A tyrosine on one of the target's helices, with leucines and a glutamate close by, is the most distinctive residue of this site. The target is a DUF5753 domain-containing protein from Actinophytocola sp., and the binder is a helical minibinder of 91 residues. All structures and effects on binding described here come from prediction, not from lab experiments.

Target: MSVDTQGRLTTLTETAYNEVHPWGSALRRGNNLQESIQDQESTATRIRIFQPSVVPGLLQTAEYARRVIAMFHGQYSDTEPAAEIASRLNRQLALYETDRHFEFLITEAALRWRPGPLRLLLAQLHHIASLSTLDNVRIGLIPLGIEATTLNTHGFALYEGGGQDAWASVETIHAEMKVSAPEHLDVYRSRWSRLCESALVDEPAQEFLSGLVTELRAASAQ

Starting binder: MTLKEKHLARRKNLYIQFRDLVKEAGPLQPALAGATIKFVETMDNANALIMQLLDDGEYDKAEKAIEEMEEKANKLLAEYAELLEKLKAAQ

Predicted starting complex, target first:
């Protein structure tokens, strides 16, 4: 086997073990998915999350999260494990760790998506508005009607700081992809910067969110 | 400071206390941490109602709901903190 061929095989093997984690593998071992996510987040001091189609998990109410988790497992049921909801809520308490900084970019499409009745979505939007007032949480909202600055085809999370190497997480339908190579991370950092150019933040974001709540309530009364 | 701004500031302090309680209780008594998390969900639900009342300009109702939620939260914090200290002393 040539040195070049052996080097390629080694790289492929490392990529397979380090970058793609099928969801079925975690579930077959009996692991709680929320506990696995919590382990990945536990030491980072700067967390940046982009979501184009659903409210980020760290910002979800329990009722919203229950609907999303049930859809992810291919079923909607009140019999989903209480432990997974409790783990999700426990993970969300990290937002109150003032030495960690959370940045969220959320599209208007994600804010309008309805995993349940309108009252569920309105409560979810109020929850986001409340969390946006935390000093260590910044929430950017990307309106539908603006000229795009970049592609928003899938979500991702960037984890940095806390004495560890930076990495990114990309969730696909069948697996989570972990990205740790510096040149690949720079692709996600660059995408984040371009998405920020489209986002309303601070007071403009709060006004946008309040306007959306008013719009949705008014439309339902008609 | 508006009623909304005052509420959100006090809410933040409550959630910090509940977070700390969960972190400390978890290794010692997972059931206490679980009960604490269940109350955090109850607070989230009450807070959604409070925000709706504030948006509707129902300030008297909102203030009453805020007081009731804060009273329950502070009572629970005191109760669970006492239980946690007893658990620590038993080690």
């Amino acid at each position: 086997m040539s040195v070049d061929t052996q080097g390629r095989l080694t790289t492929l093997t490392e990529t397979a073990y380090n970058e793609v984690h099928p969801w079925g593998s975690a579930l077959r071992r009996g692991n709680n998915l929320q506990e696995s996510i919590q382990d990945q987040e536990s030491t980072a001091t700067r967390i940046r999350i982009f979501q184009p189609s659903v409210v980020p998990g760290l910002l979800q109410t329990a009722e919203y999260a229950r609907r999303v988790i049930a859809m992810f497992h291919g079923q909607y049921s009140d019999t989903e494990p209480a432990a997974e909801i409790a783990s999700r809520l426990n993970r969300q308490l990290a937002l109150y760790e003032t030495d960690r900084h959370f940045e969220f970019l959320i599209t208007e499409a994600a804010l309008r998506w309805r995993p349940g009745p309108l009252r569920l979505l309105l409560a979810q939007l109020h929850h986001i508005a409340s969390l946006s007032t935390l000093d260590n949480v910044r929430i950017g909202l990307i309106p539908l009607g603006i000229e795009a600055t970049t592609l928003n085809t899938h979500g991702f999370a960037l984890y940095e700081g806390g004495g560890q190497d930076a990495w990114a997480s990309v969730e696909t339908i069948h697996a989570e992809m972990k990205v740790s190579a510096p040149e690949h991370l720079d692709v996600y950092r660059s995408r984040w910067s371009r998405l920020c150019e489209s986002a309303l933040v601070d007071e403009p974001a709060q006004e946008f969110l309040s306007g959306l709540v008013t719009e949705l309530r008014a439309a339902s009364a008609q | 400071m508006t009623l909304k701004e005052k509420h959100l500031a006090r809410r933040k302090n409550l959630y910090i206390q509940f977070r700390d309680l969960v972190k400390e209780a978890g290794p010692l008594q997972p059931a206490l941490a679980g009960a604490t998390i269940k109350f955090v969900e109850t607070m989230d639900n009450a807070n959604a109602l409070i925000m709706q009342l504030l948006d509707d300009g129902e300030y008297d109702k909102a203030e009453k709901a805020i007081e009731e939620m804060e009273e329950k939260a502070n009572k629970l914090l005191a109760e669970y903190a006492e239980l946690l200290e007893k658990l620590k002393a038993a080690q």

Each design is built on the current lead, initially the starting binder, and compared with it. Mutations are always in the binder, and the partners they contact belong to the target.

## Design 1: M51F and Q52M

On binder helix 2, M51 packs against target H126 and Q52 hydrogen-bonds to it. With M51F and Q52M installed, the binder is predicted to be far inferior. F51 lies against A129 and S130 instead, while M52 touches H126 but cannot replace the hydrogen bond. Disturbing both histidine contacts may be the cost.

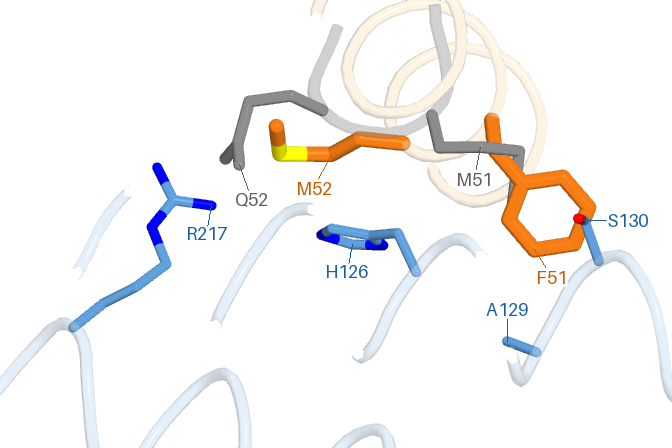
M51F and Q52M near target H126, A129, S130 and R217, with old side chains gray, new ones orange and target residues blue. These views use one predicted model apiece and draw its polar contacts as dashes; the discussion ignores those that don't recur across predictions.

## Design 2: D56Q

Farther along helix 2, D56 forms a salt bridge with target R217. All told, the D56Q variant binds much more weakly in the model. The neutral glutamine finds no lasting partner, the pose shifts, and binder L8, K12 and Y15 lose packing contacts. The charge pair probably helps position the whole binder.

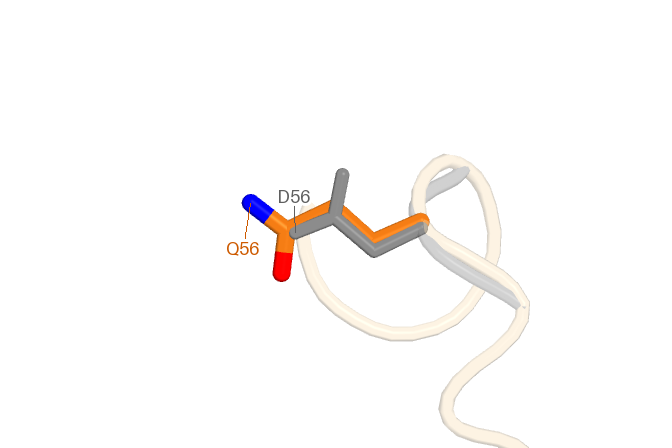
D56Q, with the old binder overlaid on the new pose and no target residue close enough to draw.

## Design 3: L8E and A48L

L8 on helix 1 rests against target S130, and A48 on helix 2 against A123. With L8E and A48L, the predicted hold on the target loosens sharply. The model cannot place the binder reliably, so there are no new contacts to read. Either the added charge or the added bulk could be responsible.

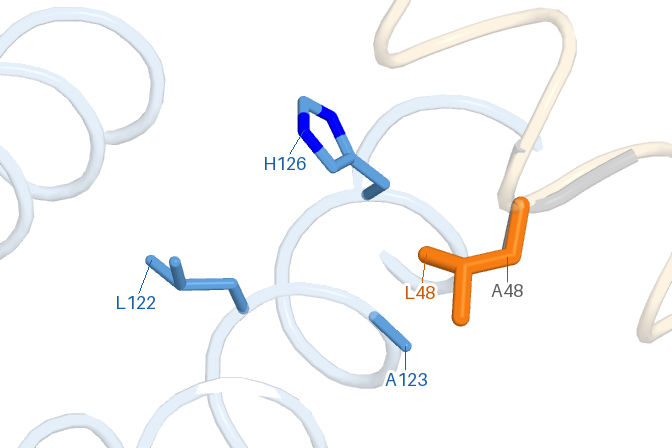
A48L overlaid on the earlier pose, near target L122, A123 and H126.

## Design 4: L8W

This time only L8, the leucine against target S130, changes. Per the model, L8W probably impairs recognition severely. Again, no trustworthy pose emerges. Tryptophan keeps the position hydrophobic, so the trouble may be the shape and size of its rings.

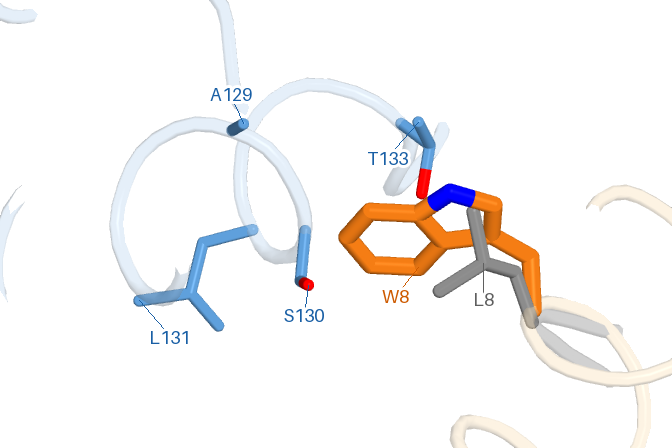
L8W overlaid on the earlier pose, near target A129, S130, L131 and T133.

## Design 5: M51L

Leucine replaces the methionine that packs on target H126. M51L likely disfavors complex formation, by a wide computed margin. L51 contacts S130 instead, and the binder shifts, pulling its Y15 off target Y96. Both leucine and phenylalanine miss H126, which suggests that methionine's flexible, unbranched chain suits this spot.

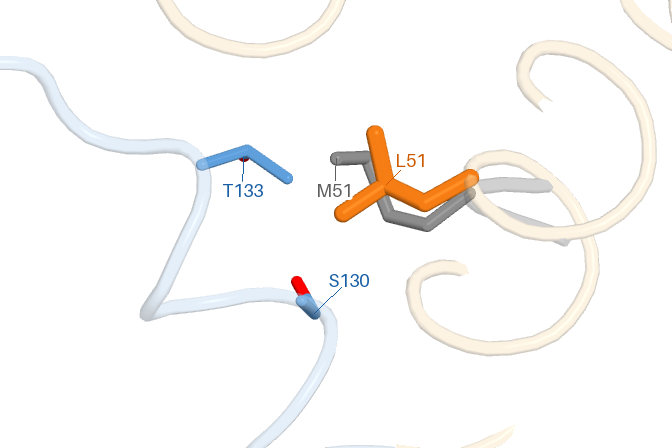
M51L near target S130 and T133, with the old binder overlaid on the new pose.

## Design 6: I37K and V40I

On helix 2, I37 packs against target A86, L89 and N90, while V40 grazes L93. With I37K and V40I installed, the model expects a much poorer binder. In a shifted pose, I40 brushes A62, and K37 touches I85 but sits near the positive R66. Charge repulsion is a plausible cause, though the mutations are not separated.

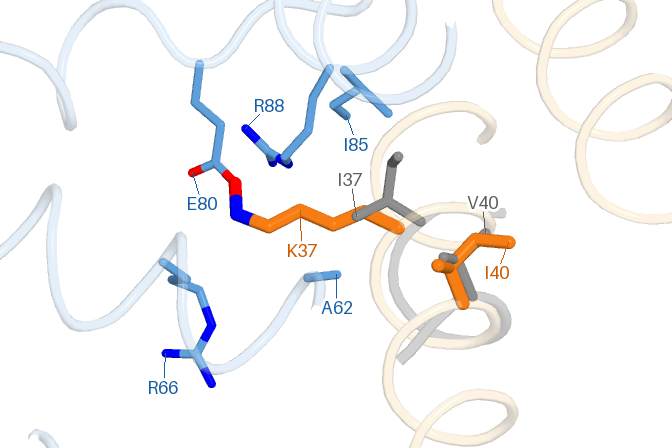
I37K and V40I near target A62, R66 and I85, with the old binder overlaid on the new pose.

## Design 7: I16R and R19N

Both of these helix 1 residues pack on target Y96. R19 also touches L93 and E97 and hydrogen-bonds to the Y96 backbone. Overall, the I16R/R19N variant is predicted to bind far more weakly. R16 still reaches Y96, but N19 keeps only L93, and the shifted binder loses the salt bridge from its K23 to E97. Asparagine may be too short to span this patch.

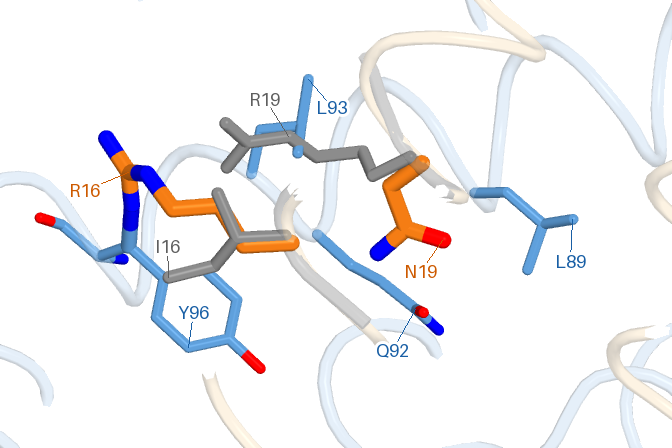
I16R and R19N near target L89, Q92, L93 and Y96, with the old binder overlaid on the new pose.

## Design 8: R19E and A48E

Glutamates replace R19, which spans target L93, Y96 and E97, and A48, which sits against A123. With R19E and A48E, the modelled grip loosens greatly. The binder adopts a different pose in which neither glutamate has a stable contact. In the original pose, E19 would presumably repel E97, and E48 would crowd a nonpolar contact.

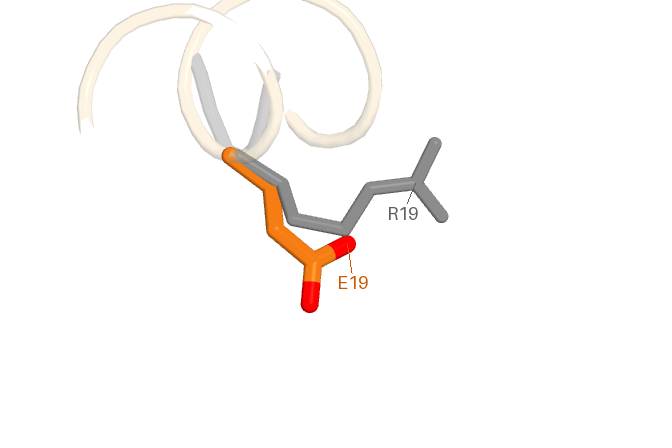
R19E, with the old binder overlaid on the new pose and no target residue within drawing range.

## Design 9: R11K

R11 on helix 1 hydrogen-bonds to target S130. Per the model, R11K probably does major harm to recognition. Yet lysine keeps that hydrogen bond, and the only loss is packing between binder E41 and target L89. The contacts do not explain so large a drop.

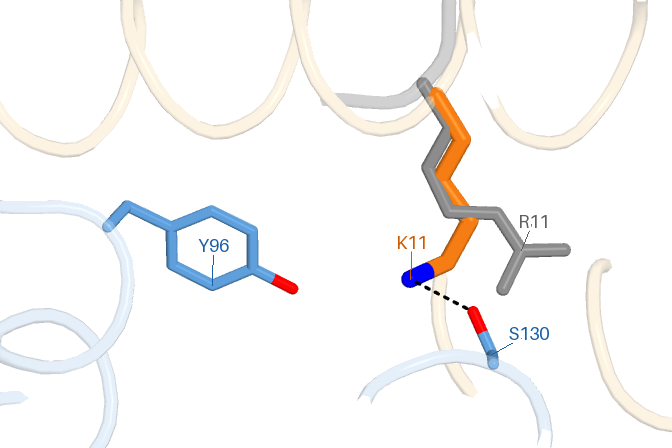
R11K near target Y96 and S130.

## Design 10: Q52M

Q52, the hydrogen-bond partner of target H126, now changes alone. Q52M likely disfavors complex formation, and the predicted effect is large. M52 lies against R217 and the pose shifts. Methionine has similar reach but lacks the amide, so the polar contact appears to matter.

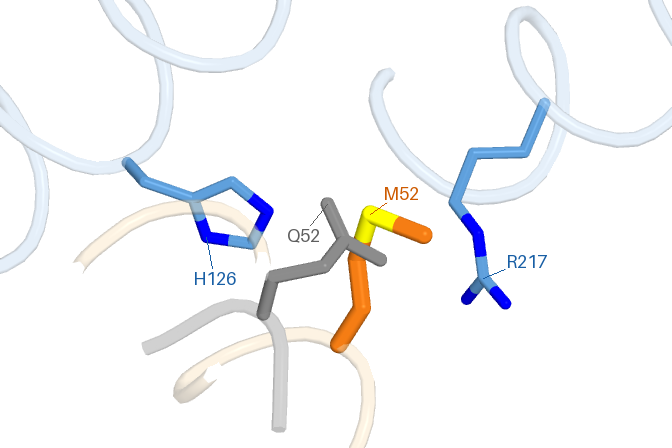
Q52M near target H126 and R217.

## Design 11: H7Y and R19K

H7 on helix 1 has no regular target partner, while R19 packs on L93, Y96 and E97 and bonds to the Y96 backbone. With H7Y and R19K installed, the binder is predicted to be superior, and it becomes the current lead. Y7 stays off the target. K19 gives up the backbone bond but keeps all the packing, plausibly because it is still long and positive. Neither mutation can be credited separately.

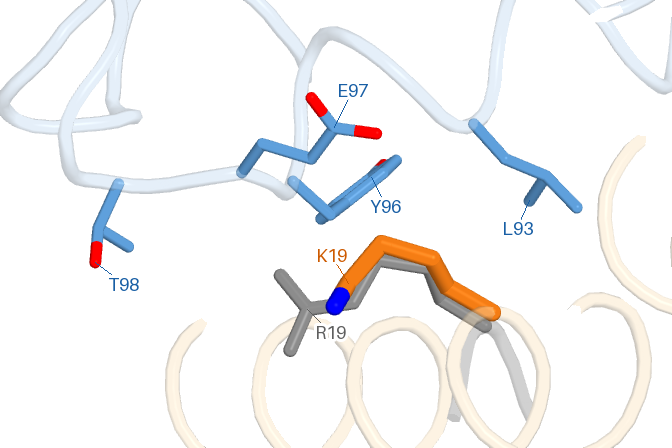
R19K near target L93, Y96, E97 and T98.

## Design 12: K12L and K19R

K12 on helix 1 packs on target L134 and pairs with D135, while K19 covers L93, Y96 and E97. All told, the K12L/K19R variant binds much more weakly in the prediction. L12 moves onto Y96, and the restored arginine turns toward L89 and Q92 while still touching L93. The lost salt bridge may contribute, but so may the return to arginine.

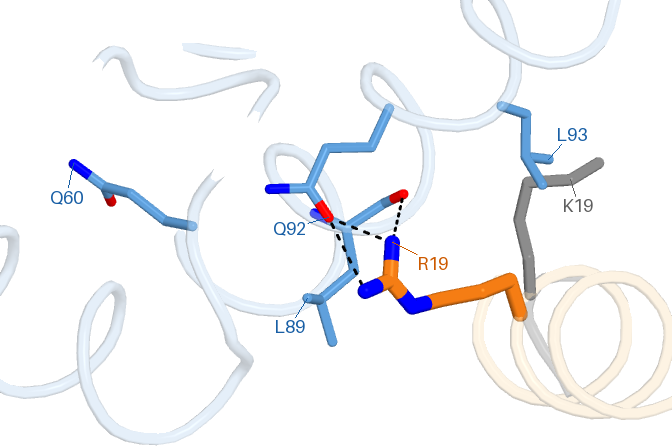
K19R near target Q60, L89, Q92 and L93, with the old binder overlaid on the new pose.

## Design 13: G26A and A48V

G26 sits in a binder loop with no consistent target contact, and A48 meets target A123. With G26A and A48V, the computed hold slackens considerably. A26 gains no partner. V48 touches L122 as well as A123, but binder Q52 loses H126. Valine may wedge the helices apart, or the loop may need glycine's flexibility.

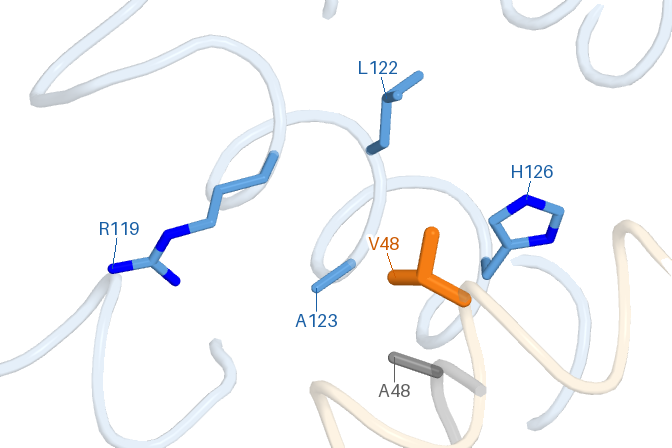
A48V near target R119, L122, A123 and H126.

## Design 14: P27A and N47Y

The loop residue P27 makes no lasting target contact, and N47 on helix 2 hydrogen-bonds to S130 in the current lead. Per the model, P27A with N47Y probably impairs recognition badly. A27 stays clear, while Y47 packs on H126 and S130 without the hydrogen bond. Binder Q52 trades H126 for R217, so the ring may be displacing a useful contact.

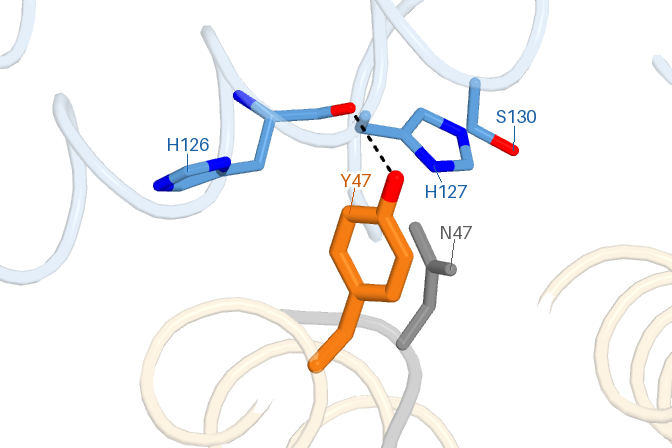
N47Y near target H126, H127 and S130.

## Design 15: N13D

N13 on helix 1 has no persistent contact with the target. N13D likely favors complex formation, according to the model, and joins H7Y and R19K in the current lead. D13 has no target partner either, so the contacts offer no explanation. An indirect effect on the binder's charge or helix is possible.

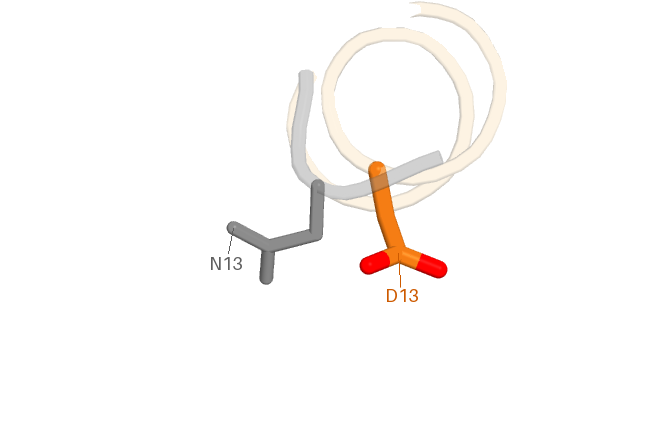
N13D, with no target residue close enough to draw.

## Design 16: Y15M and Q29N

Y15 on helix 1 packs against target Y96, and Q29 on helix 2 hydrogen-bonds to N90. With Y15M and Q29N installed, the predicted binder is roughly equivalent, so the current lead stays. M15 only skims Y96 and H127, N29 loses its partner, and the bridge from binder D56 to R217 disappears. New contacts from binder K19 to L89 and Q92, and from binder D20 to L93, may compensate.

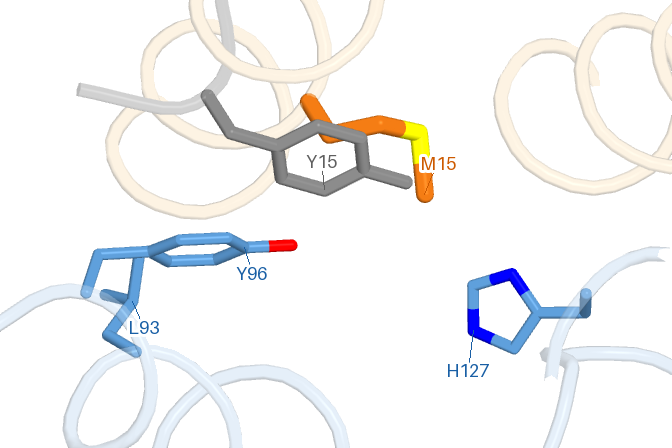
Y15M near target L93, Y96 and H127.

## Design 17: R11Y

In the current lead, R11 hydrogen-bonds to target H127. On balance, the R11Y variant is expected to bind more weakly. Y11 finds no regular partner, and binder Y15 and K19 both leave Y96. Since lysine also scores below arginine here, the guanidinium group's reach and bonding geometry may be what counts.

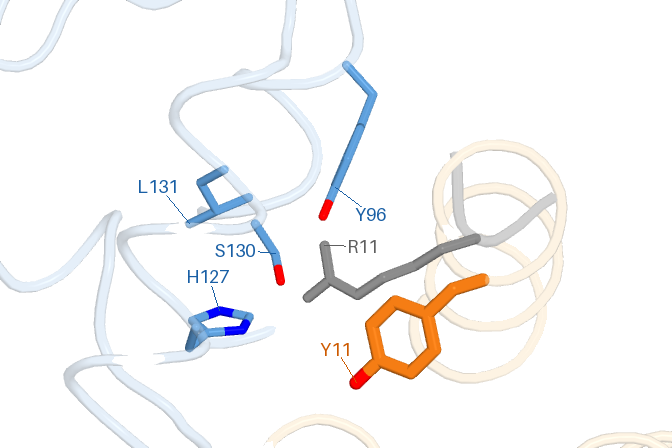
R11Y near target Y96, H127, S130 and L131.

## Design 18: L8I and I37L

L8 now packs on target S130 and T133, and I37 on A82, I85 and A86. With L8I and I37L, the predicted hold loosens drastically. I8 keeps only T133, L37 moves to L89 and N90, and binder N47 and Q52 lose their hydrogen bonds to S130 and H126. Both swaps exchange isomers, so side-chain shape is the likely issue.

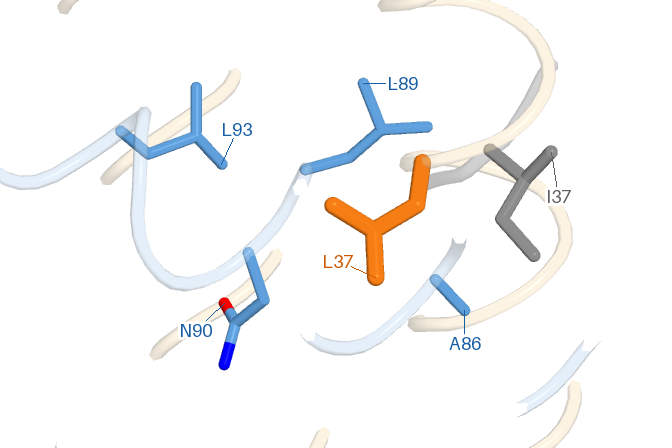
I37L near target A86, L89, N90 and L93, with the old binder overlaid on the new pose.

## What the target wants

The best design overall is design 15, carrying H7Y, N13D and R19K. It is predicted to bind far better than the start, with a confidently modelled interface.

Final binder: MTLKEKYLARRKDLYIQFKDLVKEAGPLQPALAGATIKFVETMDNANALIMQLLDDGEYDKAEKAIEEMEEKANKLLAEYAELLEKLKAAQ

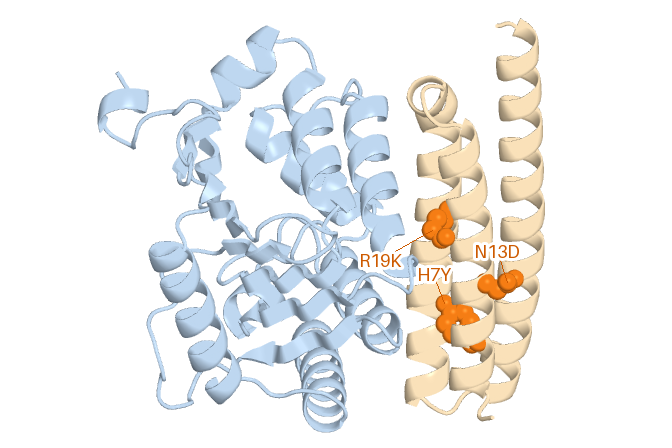
The final complex, with the target pale blue, the binder pale orange and the side chains changed from the start as orange spheres.

On helix 1, the predictions favor a long, positive side chain at position 19, lysine in the best design, across target L93, Y96 and E97. Binder K12, Y15 and I16 also pack on Y96, though Y15 seems replaceable, and K23 pairs with E97. Leucine at 8 and arginine at 11 suit the target surface around H127, S130 and T133.

On helix 2, they favor methionine at 51 and glutamine at 52 against target H126, and an acidic residue at 56 facing R217. Evidence from paired mutations also points to isoleucine at 37, a hydrogen-bonding asparagine at 47 and a small alanine at 48.

The predictions argue against extra bulk at binder positions 8 and 48, a positive charge near target R66, a negative one near E97, and swaps that cost the hydrogen bond to H126. Even conservative substitutions at the interface need checking against this target.